# A nanobody against ribosomal protein uL13

The surface this nanobody covers is formed by a strand near the start of the target chain, one face of a neighbouring helix and the loop that follows that helix. The target is large ribosomal subunit protein uL13, from a bacterium of the candidate phyla. All structures here are computed models, and the binding outcomes drawn from them are predictions, not measurements.

Target sequence: MKRQSHTIDASGQVLGRMATKIAVLLQGKQKPHFVRYQDMGDFVVVKNVEKMKITGKKIGQKKYYYHSGYLGGLKELPLKKLFKKNPIEVLKKAIYGMLPKNKLRAKQIKRLKFE

Starting nanobody: EVQLVESGGGLVQPGGSLRLSCAASGRTFSTYNMAWFRQAPGQEREFVAGIIRIYGSTLYADSVRGRFTNSRDNSKNTLYLQMNSLRAEDTAVYYCAAGSVRYRFDEREFFENGYWGQGTLVTVSS

This is the structural model for those sequences.
């Protein structure tokens, strides 16, 4: 019922582990009375996103896709390049992919803030 | 078993800053949620900021959000409270506490079953 606001310092934290923890908090799955059909998630404020670490083989393999505006022009953007340009988007995409694909996901991701 | 020792309190003018430290014994940070509470004369002890062990996230009381920063240094087993933009209302004895709640922060668990330091006095006076 009552939403808490969690602050997480991303400095030195590994993307995957941090994203998993944030996804739990945004869903409210940590709560003893959690039910999937109610929006029970908390707010999460992430600080120092640019200082997070991306480790393991995925840093060299992970890619994001976008359309370039060309007819049939699906493009790839390596995780390394996206992280340099927009570390917030990197973390946001990782968390969004971990949230259940349902009507609550949009509300859950909106409670994710960055400083 | 659990030992918590606060330091860093003192006298400061309004608008000033102080940094409180809480030295914790051995495995305290790996076992417990950690929190700062404060108690002004004649008042009940009130929550200031807390760290949820499992998630590494910090919760702040509304009265201190944006002014205080809670952090910890696991290599030194020390919890810090950086207090900026201090006000007369922040005058209190500040306590470091450890509580065993695993799923969420719950202030009642600290009051009922928590471990407490001796406190450090912060006085904000013009």
């Amino acid at each position: 019922m009552k939403r808490q606001s969690h602050t997480i310092d991303a400095s030195g934290q590994v993307l995957g582990r941090m994203a998993t923890k944030i996804a739990v908090l945004l869903q409210g799955k940590q709560k003893p009375h959690f039910v999937r059909y109610q929006d029970m998630g908390d707010f999460v404020v992430v600080k120092n996103v640019e200082k997070m670490k991306i480790t393991g083989k995925k840093i060299g393999q992970k890619k994001y896709y976008y359309h370039s505006g060309y007819l049939g022009g699906l493009k790839e953007l390596p995780l390394k390049k996206l992280f340099k340009k927009n570390p917030i988007e990197v973390l946001k995409k990782a968390i969004y992919g971990m949230l259940p694909k349902n009507k609550l996901r949009a509300k859950q991701i909106k409670r994710l803030k960055f400083e | 078993e659990v030992q918590l020792v606060e330091s860093g309190g003192g006298l400061v003018q309004p608008g000033g800053s102080l940094r409180l430290s809480c030295a914790a014994s051995g495995r305290t940070f790996s076992t417990y949620n950690m929190a700062w509470f404060r108690q002004a004369p004649g008042q009940e002890r009130e929550f200031v900021a807390g760290i949820i062990r499992i998630y590494g996230s910090t919760l702040y009381a509304d009265s201190v959000r944006g002014r205080f920063t809670n952090s910890r240094d696991n290599s030194k087993n020390t919890l810090y409270l950086q207090m900026n933009s201090l006000r007369a209302e922040d005058t209190a004895v500040y306590y470091c506490a450890a509580g065993s709640v695993r799923y969420r922060f719950d202030e009642r668990e600290f009051f009922e079953n928590g471990y407490w330091g001796q406190g450090t006095l912060v006085t904000v006076s013009s």

Residues are numbered sequentially along each chain, with no antibody numbering scheme. Each trial alters the best design so far, called the current lead.

Trial 1. Once Tyr55Phe and Leu59Ile are introduced into the binder's CDR2 loop, the predicted interaction strengthens. Phe55 lies against target Lys21, Val24, Leu25 and Gln30, as the tyrosine did, and this largely nonpolar patch may prefer a ring without a hydroxyl. Ile59 keeps the leucine's contacts with target Gln4 and His6 but leaves Ser5, while binder Phe105 gains a backbone hydrogen bond to Gln4. The trial cannot divide the credit between the substitutions, and both are carried forward.

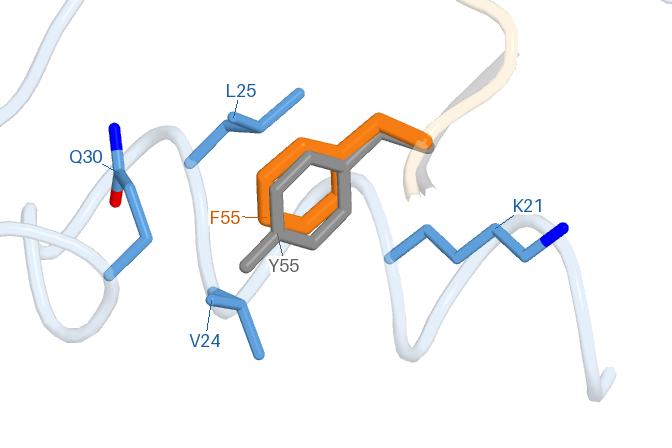
Tyr55Phe beside target Lys21, Val24, Leu25 and Gln30, with the old side chain in gray, the new one in orange and target residues in blue. These views use one predicted model apiece and draw its polar contacts as dashes; a bond that most other predictions lack is treated as absent in the text.

Trial 2. Next to the current lead, the variant with Thr58Asp and Ile59Arg is predicted to bind far worse. In the lead, binder Thr58 forms a backbone-to-backbone hydrogen bond with target Thr7, and Ile59 rests on Gln4 and His6. The variant cannot be placed reliably on the target. Charges may be poorly tolerated along this closely fitted strand, though either substitution could be responsible.

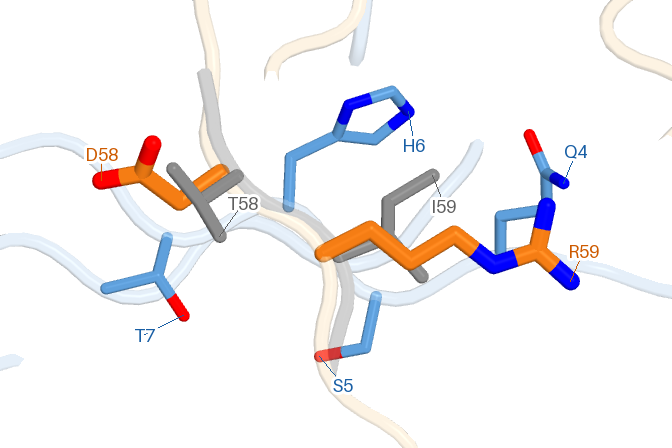
Thr58Asp and Ile59Arg, laid onto the earlier design's pose, with target Gln4, Ser5, His6 and Thr7.

Trial 3. Ile52Leu, in CDR2, probably makes a worse binder, according to the model. Both side chains only graze target His6, so the contacts do not explain the loss. Isoleucine branches closer to the backbone than leucine, and that shape may support the loop better.

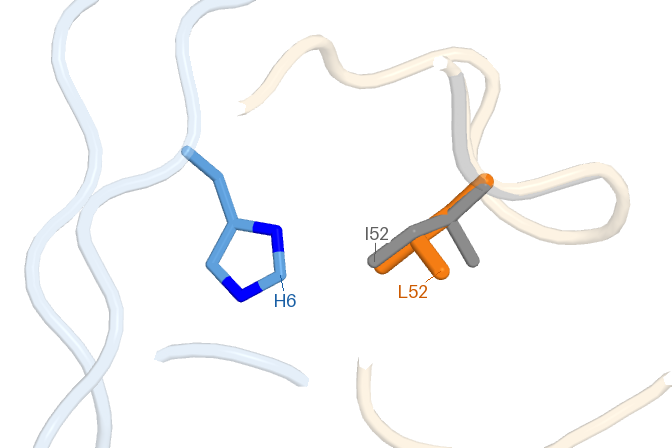
Ile52Leu near target His6.

Trial 4. With Ser57Gly in place, the predicted interaction weakens sharply. Binder Ser57 hydrogen-bonds to target His6 and nestles against His6 and Ile8, whereas the glycine variant has no dependable binding position. Glycine removes the hydroxyl and loosens the backbone, and either effect could unsettle this part of CDR2.

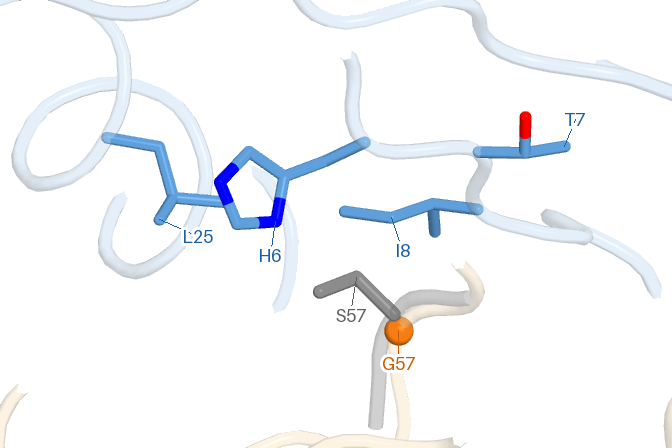
Ser57Gly, laid onto the earlier design's pose, with target His6, Thr7, Ile8 and Leu25.

Trial 5. Compared with the current lead, the Phe55Leu variant is expected to bind far worse. The binder's ring had covered target Lys21, Val24, Leu25 and Gln30, and with leucine the modelled complex becomes uncertain. Leucine is also hydrophobic, which suggests that this patch needs the breadth and flatness of a ring as well.

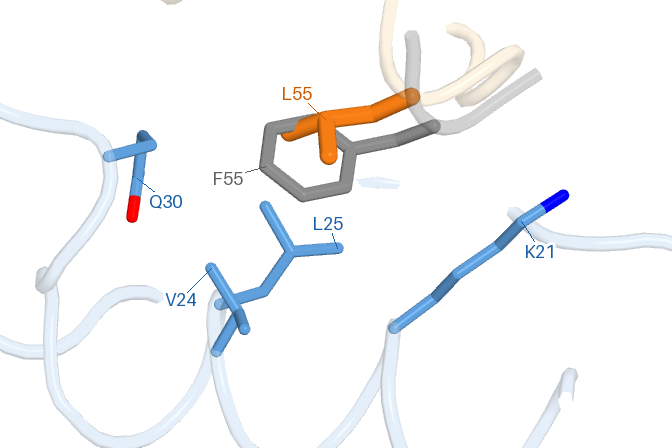
Phe55Leu with target Lys21, Val24, Leu25 and Gln30.

Trial 6. Ser57Thr is likely, by prediction, to give a much poorer binder. No trustworthy arrangement replaces the one in which serine meets target His6 and Ile8. Threonine keeps a hydroxyl, so having that group is not enough. Its extra methyl may crowd the site or turn the hydroxyl away from His6.

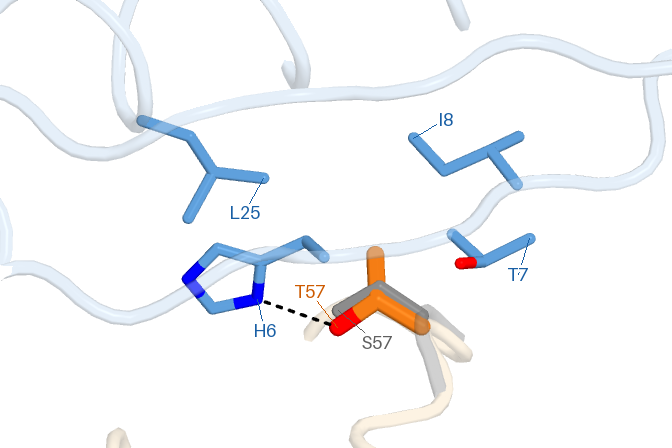
Ser57Thr with target His6, Thr7, Ile8 and Leu25.

Trial 7. When Ile52Thr and Tyr103His are introduced together, the computed interaction becomes much weaker. In the lead, binder Ile52 brushes target His6, and Tyr103, in CDR3, leans on Gln30. The variant settles into no clear position. Both replacements are smaller and more polar, and this trial cannot tell their effects apart.

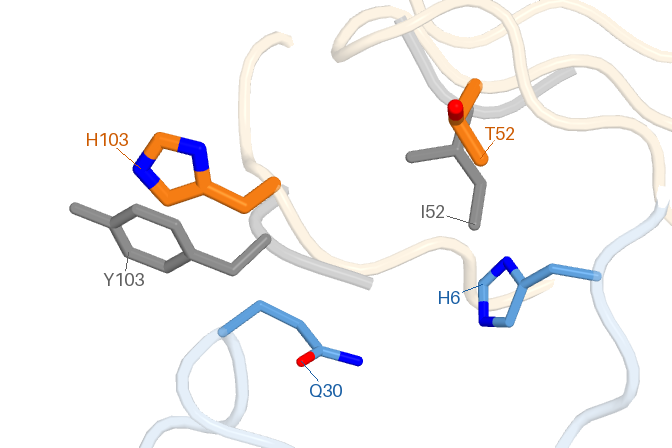
Ile52Thr and Tyr103His, laid onto the earlier design's pose, with target His6 and Gln30.

Trial 8. Against the current lead, the Ser57Pro variant is predicted to bind far worse. Again there is no reliable complex to inspect. Proline has no hydroxyl to offer target His6, and it constrains the backbone right beside binder Thr58, which pairs with target Thr7. Taken with glycine and threonine, it suggests that the site needs serine's particular combination of small size and hydrogen bonding.

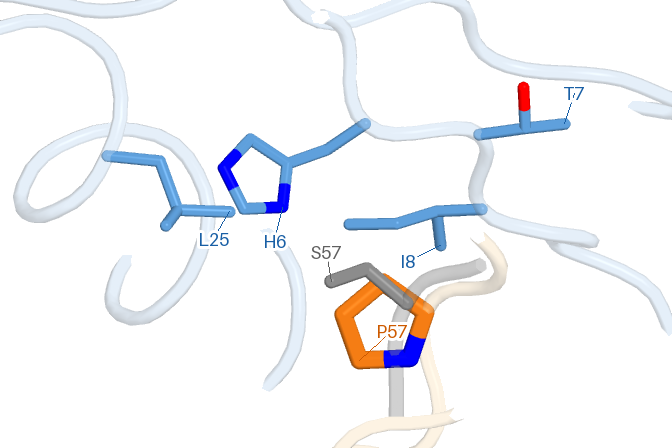
Ser57Pro, laid onto the earlier design's pose, with target His6, Thr7, Ile8 and Leu25.

Trial 9. Ile54Arg, in CDR2, probably makes a better binder in the model. Isoleucine only skimmed target Lys21, while the longer arginine also reaches Val24 and Gln30, still lightly. A polar tip may suit this edge of the interface, but such faint contacts explain little, especially with a positive lysine nearby. Arg54 joins the current lead.

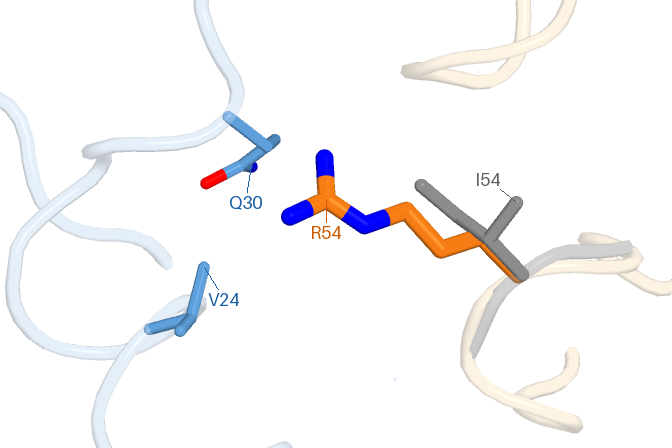
Ile54Arg near target Val24 and Gln30.

Trial 10. Once Arg54Met and Phe55Tyr are introduced, the predicted interaction weakens greatly. Binder Met54 retains only a light touch on target Lys21, giving up Val24 and Gln30, while Tyr55 covers the same patch as the phenylalanine. The lost reach, the restored hydroxyl or both could be the cause.

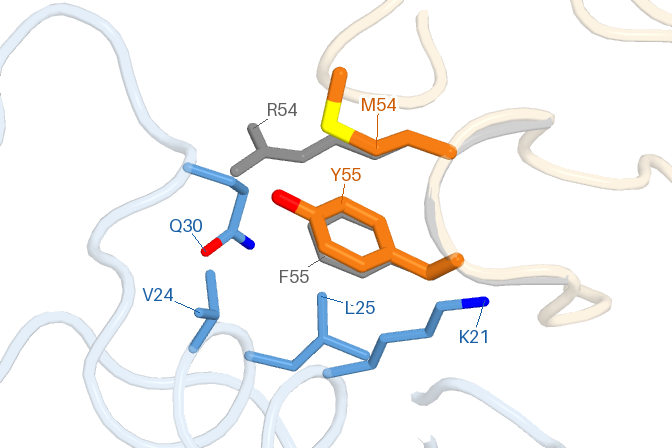
Arg54Met and Phe55Tyr with target Lys21, Val24, Leu25 and Gln30.

Trial 11. Next to the current lead, the variant with Ile52Thr alone is expected to bind far worse, and its placement on the target is uncertain. Since binder Ile52 hardly meets target His6, the inference is that its nonpolar bulk and shape hold CDR2 in position, a job leucine also does less well. This substitution could account for trial 7 by itself, leaving the effect of Tyr103His unknown.

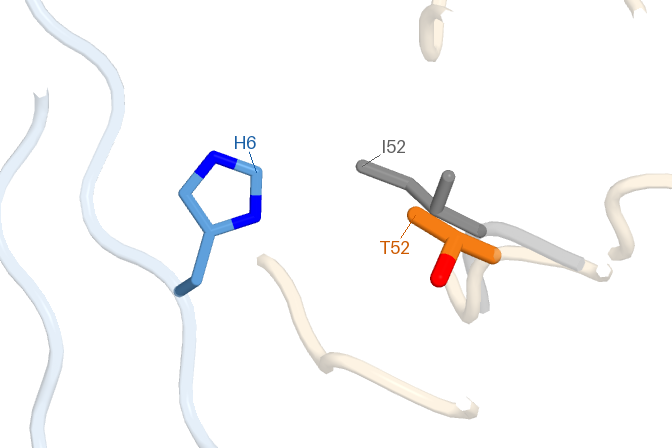
Ile52Thr, laid onto the earlier design's pose, near target His6.

Trial 12. Arg104Lys with Phe105Ala, both in CDR3, probably yields a far better binder, as modelled. Binder Arg104 had grazed target Pro32, and Phe105 had made a backbone hydrogen bond to Gln4. Neither replacement keeps a steady contact. Instead, binder Glu107 now lies against target Lys31 and His33 and hydrogen-bonds to the His33 backbone. The smaller side chains may let CDR3 rearrange, bringing an acidic residue to a lysine-bearing loop. Neither substitution is tested alone, and both are carried forward.

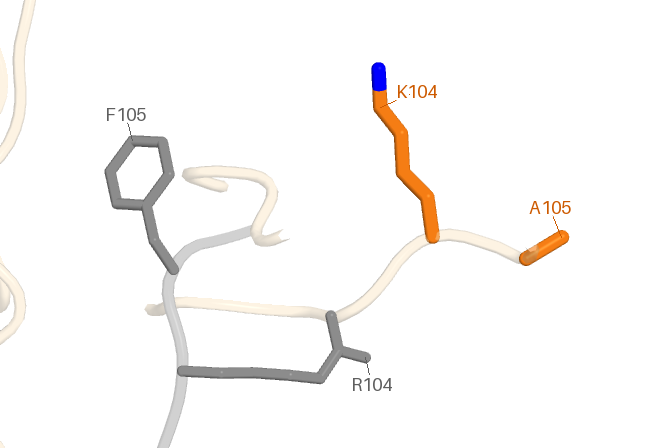
Arg104Lys and Phe105Ala, with the old binder laid onto the new pose and no target residue close enough to be drawn.

Trial 13. With Arg54Tyr and Tyr103Thr introduced, the computed interaction weakens sharply. Binder Tyr54 makes a backbone hydrogen bond to target Lys21 in place of arginine's light contacts. Tyr103 had rested on target Gln30 and Pro32, but the short threonine has no lasting contact, and Glu107 loses its hold on Lys31 and His33. The ring at 103 may steady CDR3 against this loop, although the change at 54 could also contribute.

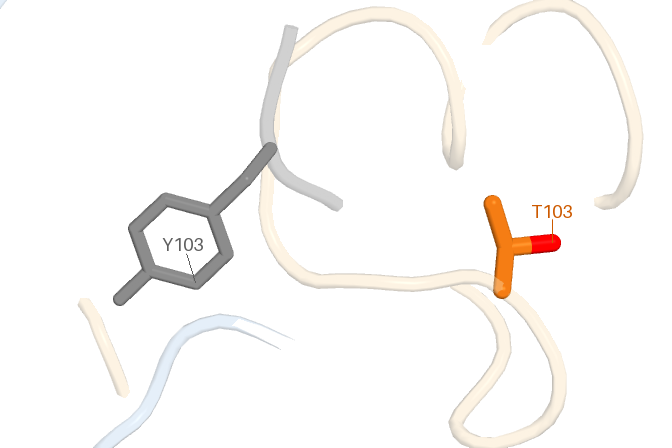
Tyr103Thr, with the old binder laid onto the new pose and no target residue close enough to be drawn.

Trial 14. Compared with the current lead, the variant with Phe55Tyr alone is predicted to bind far worse. The ring still covers target Lys21, Val24, Leu25 and Gln30. Elsewhere, binder Tyr103 gains contact with Lys31, but Glu107 loses both Lys31 and its hydrogen bond to the His33 backbone, and Glu109 loses a hydrogen bond to Gln4. Accommodating the hydroxyl may shift the binder enough to disturb CDR3. This supports a role for position 55 in trials 1 and 10.

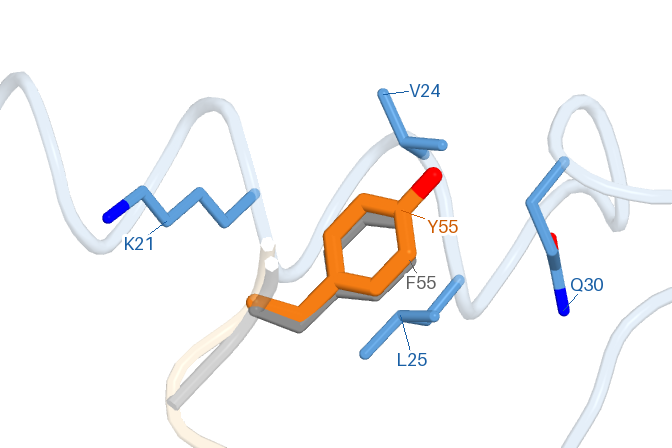
Phe55Tyr with target Lys21, Val24, Leu25 and Gln30.

Trial 15. Phe55Gly with Arg108Gly probably makes a far worse binder by prediction, and no convincing complex emerges. The first substitution strips the ring from the target's helix. The second removes a CDR3 positive charge that sat close to target Lys2. Given the leucine result, losing the ring is a plausible cause, but added flexibility at 108 is not excluded.

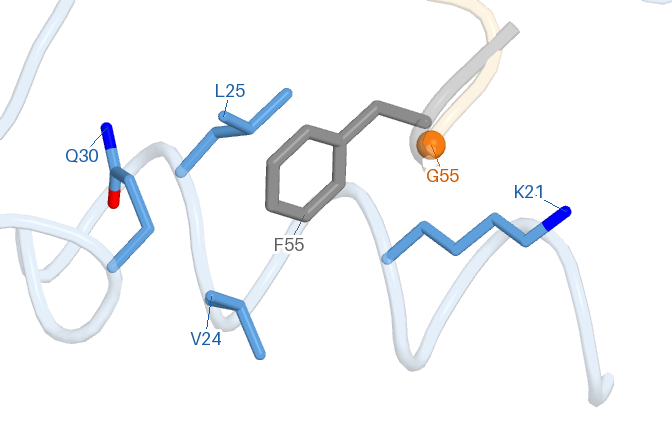
Phe55Gly, laid onto the earlier design's pose, with target Lys21, Val24, Leu25 and Gln30.

Trial 16. Once Arg108Ser is introduced, the predicted interaction stays about the same. Serine removes the like-charge pairing with target Lys2 and lightly touches Gln4. Binder Asp106 gains a backbone-to-backbone hydrogen bond with Lys2, and Glu107 meets target Met1. These apparent gains bring no clear benefit, perhaps because the end of the target chain is mobile. The current lead keeps Arg108.

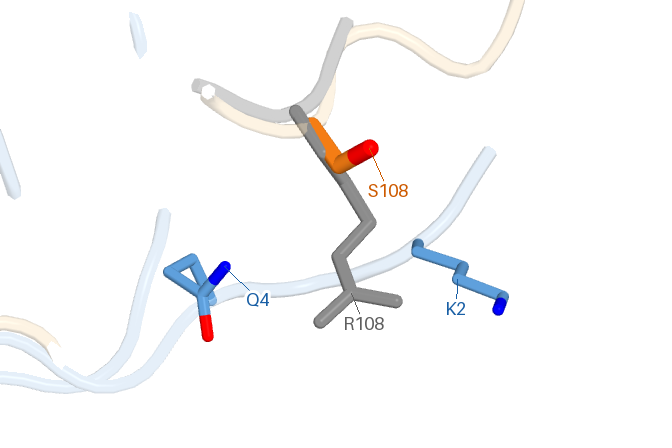
Arg108Ser with target Lys2 and Gln4.

The best design overall is the one from trial 12, carrying Ile54Arg, Tyr55Phe, Leu59Ile, Arg104Lys and Phe105Ala. It is predicted to bind far better than the starting nanobody, and its interface is modelled with confidence.

Final nanobody: EVQLVESGGGLVQPGGSLRLSCAASGRTFSTYNMAWFRQAPGQEREFVAGIIRRFGSTIYADSVRGRFTNSRDNSKNTLYLQMNSLRAEDTAVYYCAAGSVRYKADEREFFENGYWGQGTLVTVSS

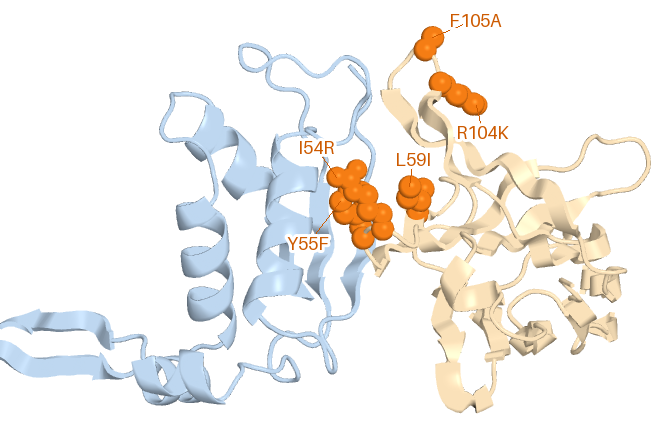
The whole final complex, with the target in pale blue, the binder in pale orange and side chains that differ from the start as orange spheres.

For this target, the predictions favor a CDR2 that fits both helix and strand. Phenylalanine at binder position 55 supplies a broad, nonpolar ring for target Lys21, Val24, Leu25 and Gln30. Serine at 57 offers a small hydrogen-bonding side chain to His6, the backbone of Thr58 pairs with Thr7, and nonpolar Ile59 rests on Gln4 and His6. Isoleucine is preferred at 52 and arginine at 54, although both make little contact.

In CDR3, the predictions favor keeping the Tyr103 ring against target Gln30 and Pro32, with Lys104 and Ala105 as a pair. In that setting, Glu107 engages Lys31 and His33, and Glu109 hydrogen-bonds to Gln4 and His6 despite lying near the like-charged Asp42. Position 108 accepts arginine or serine.

The substitutions to avoid, on these predictions, are tyrosine or leucine at 55, glycine, threonine or proline at 57, and leucine or threonine at 52. Charges at 58 and 59, glycine at 55, methionine or tyrosine at 54 and smaller residues at 103 are also suspect, though each appears only alongside another change.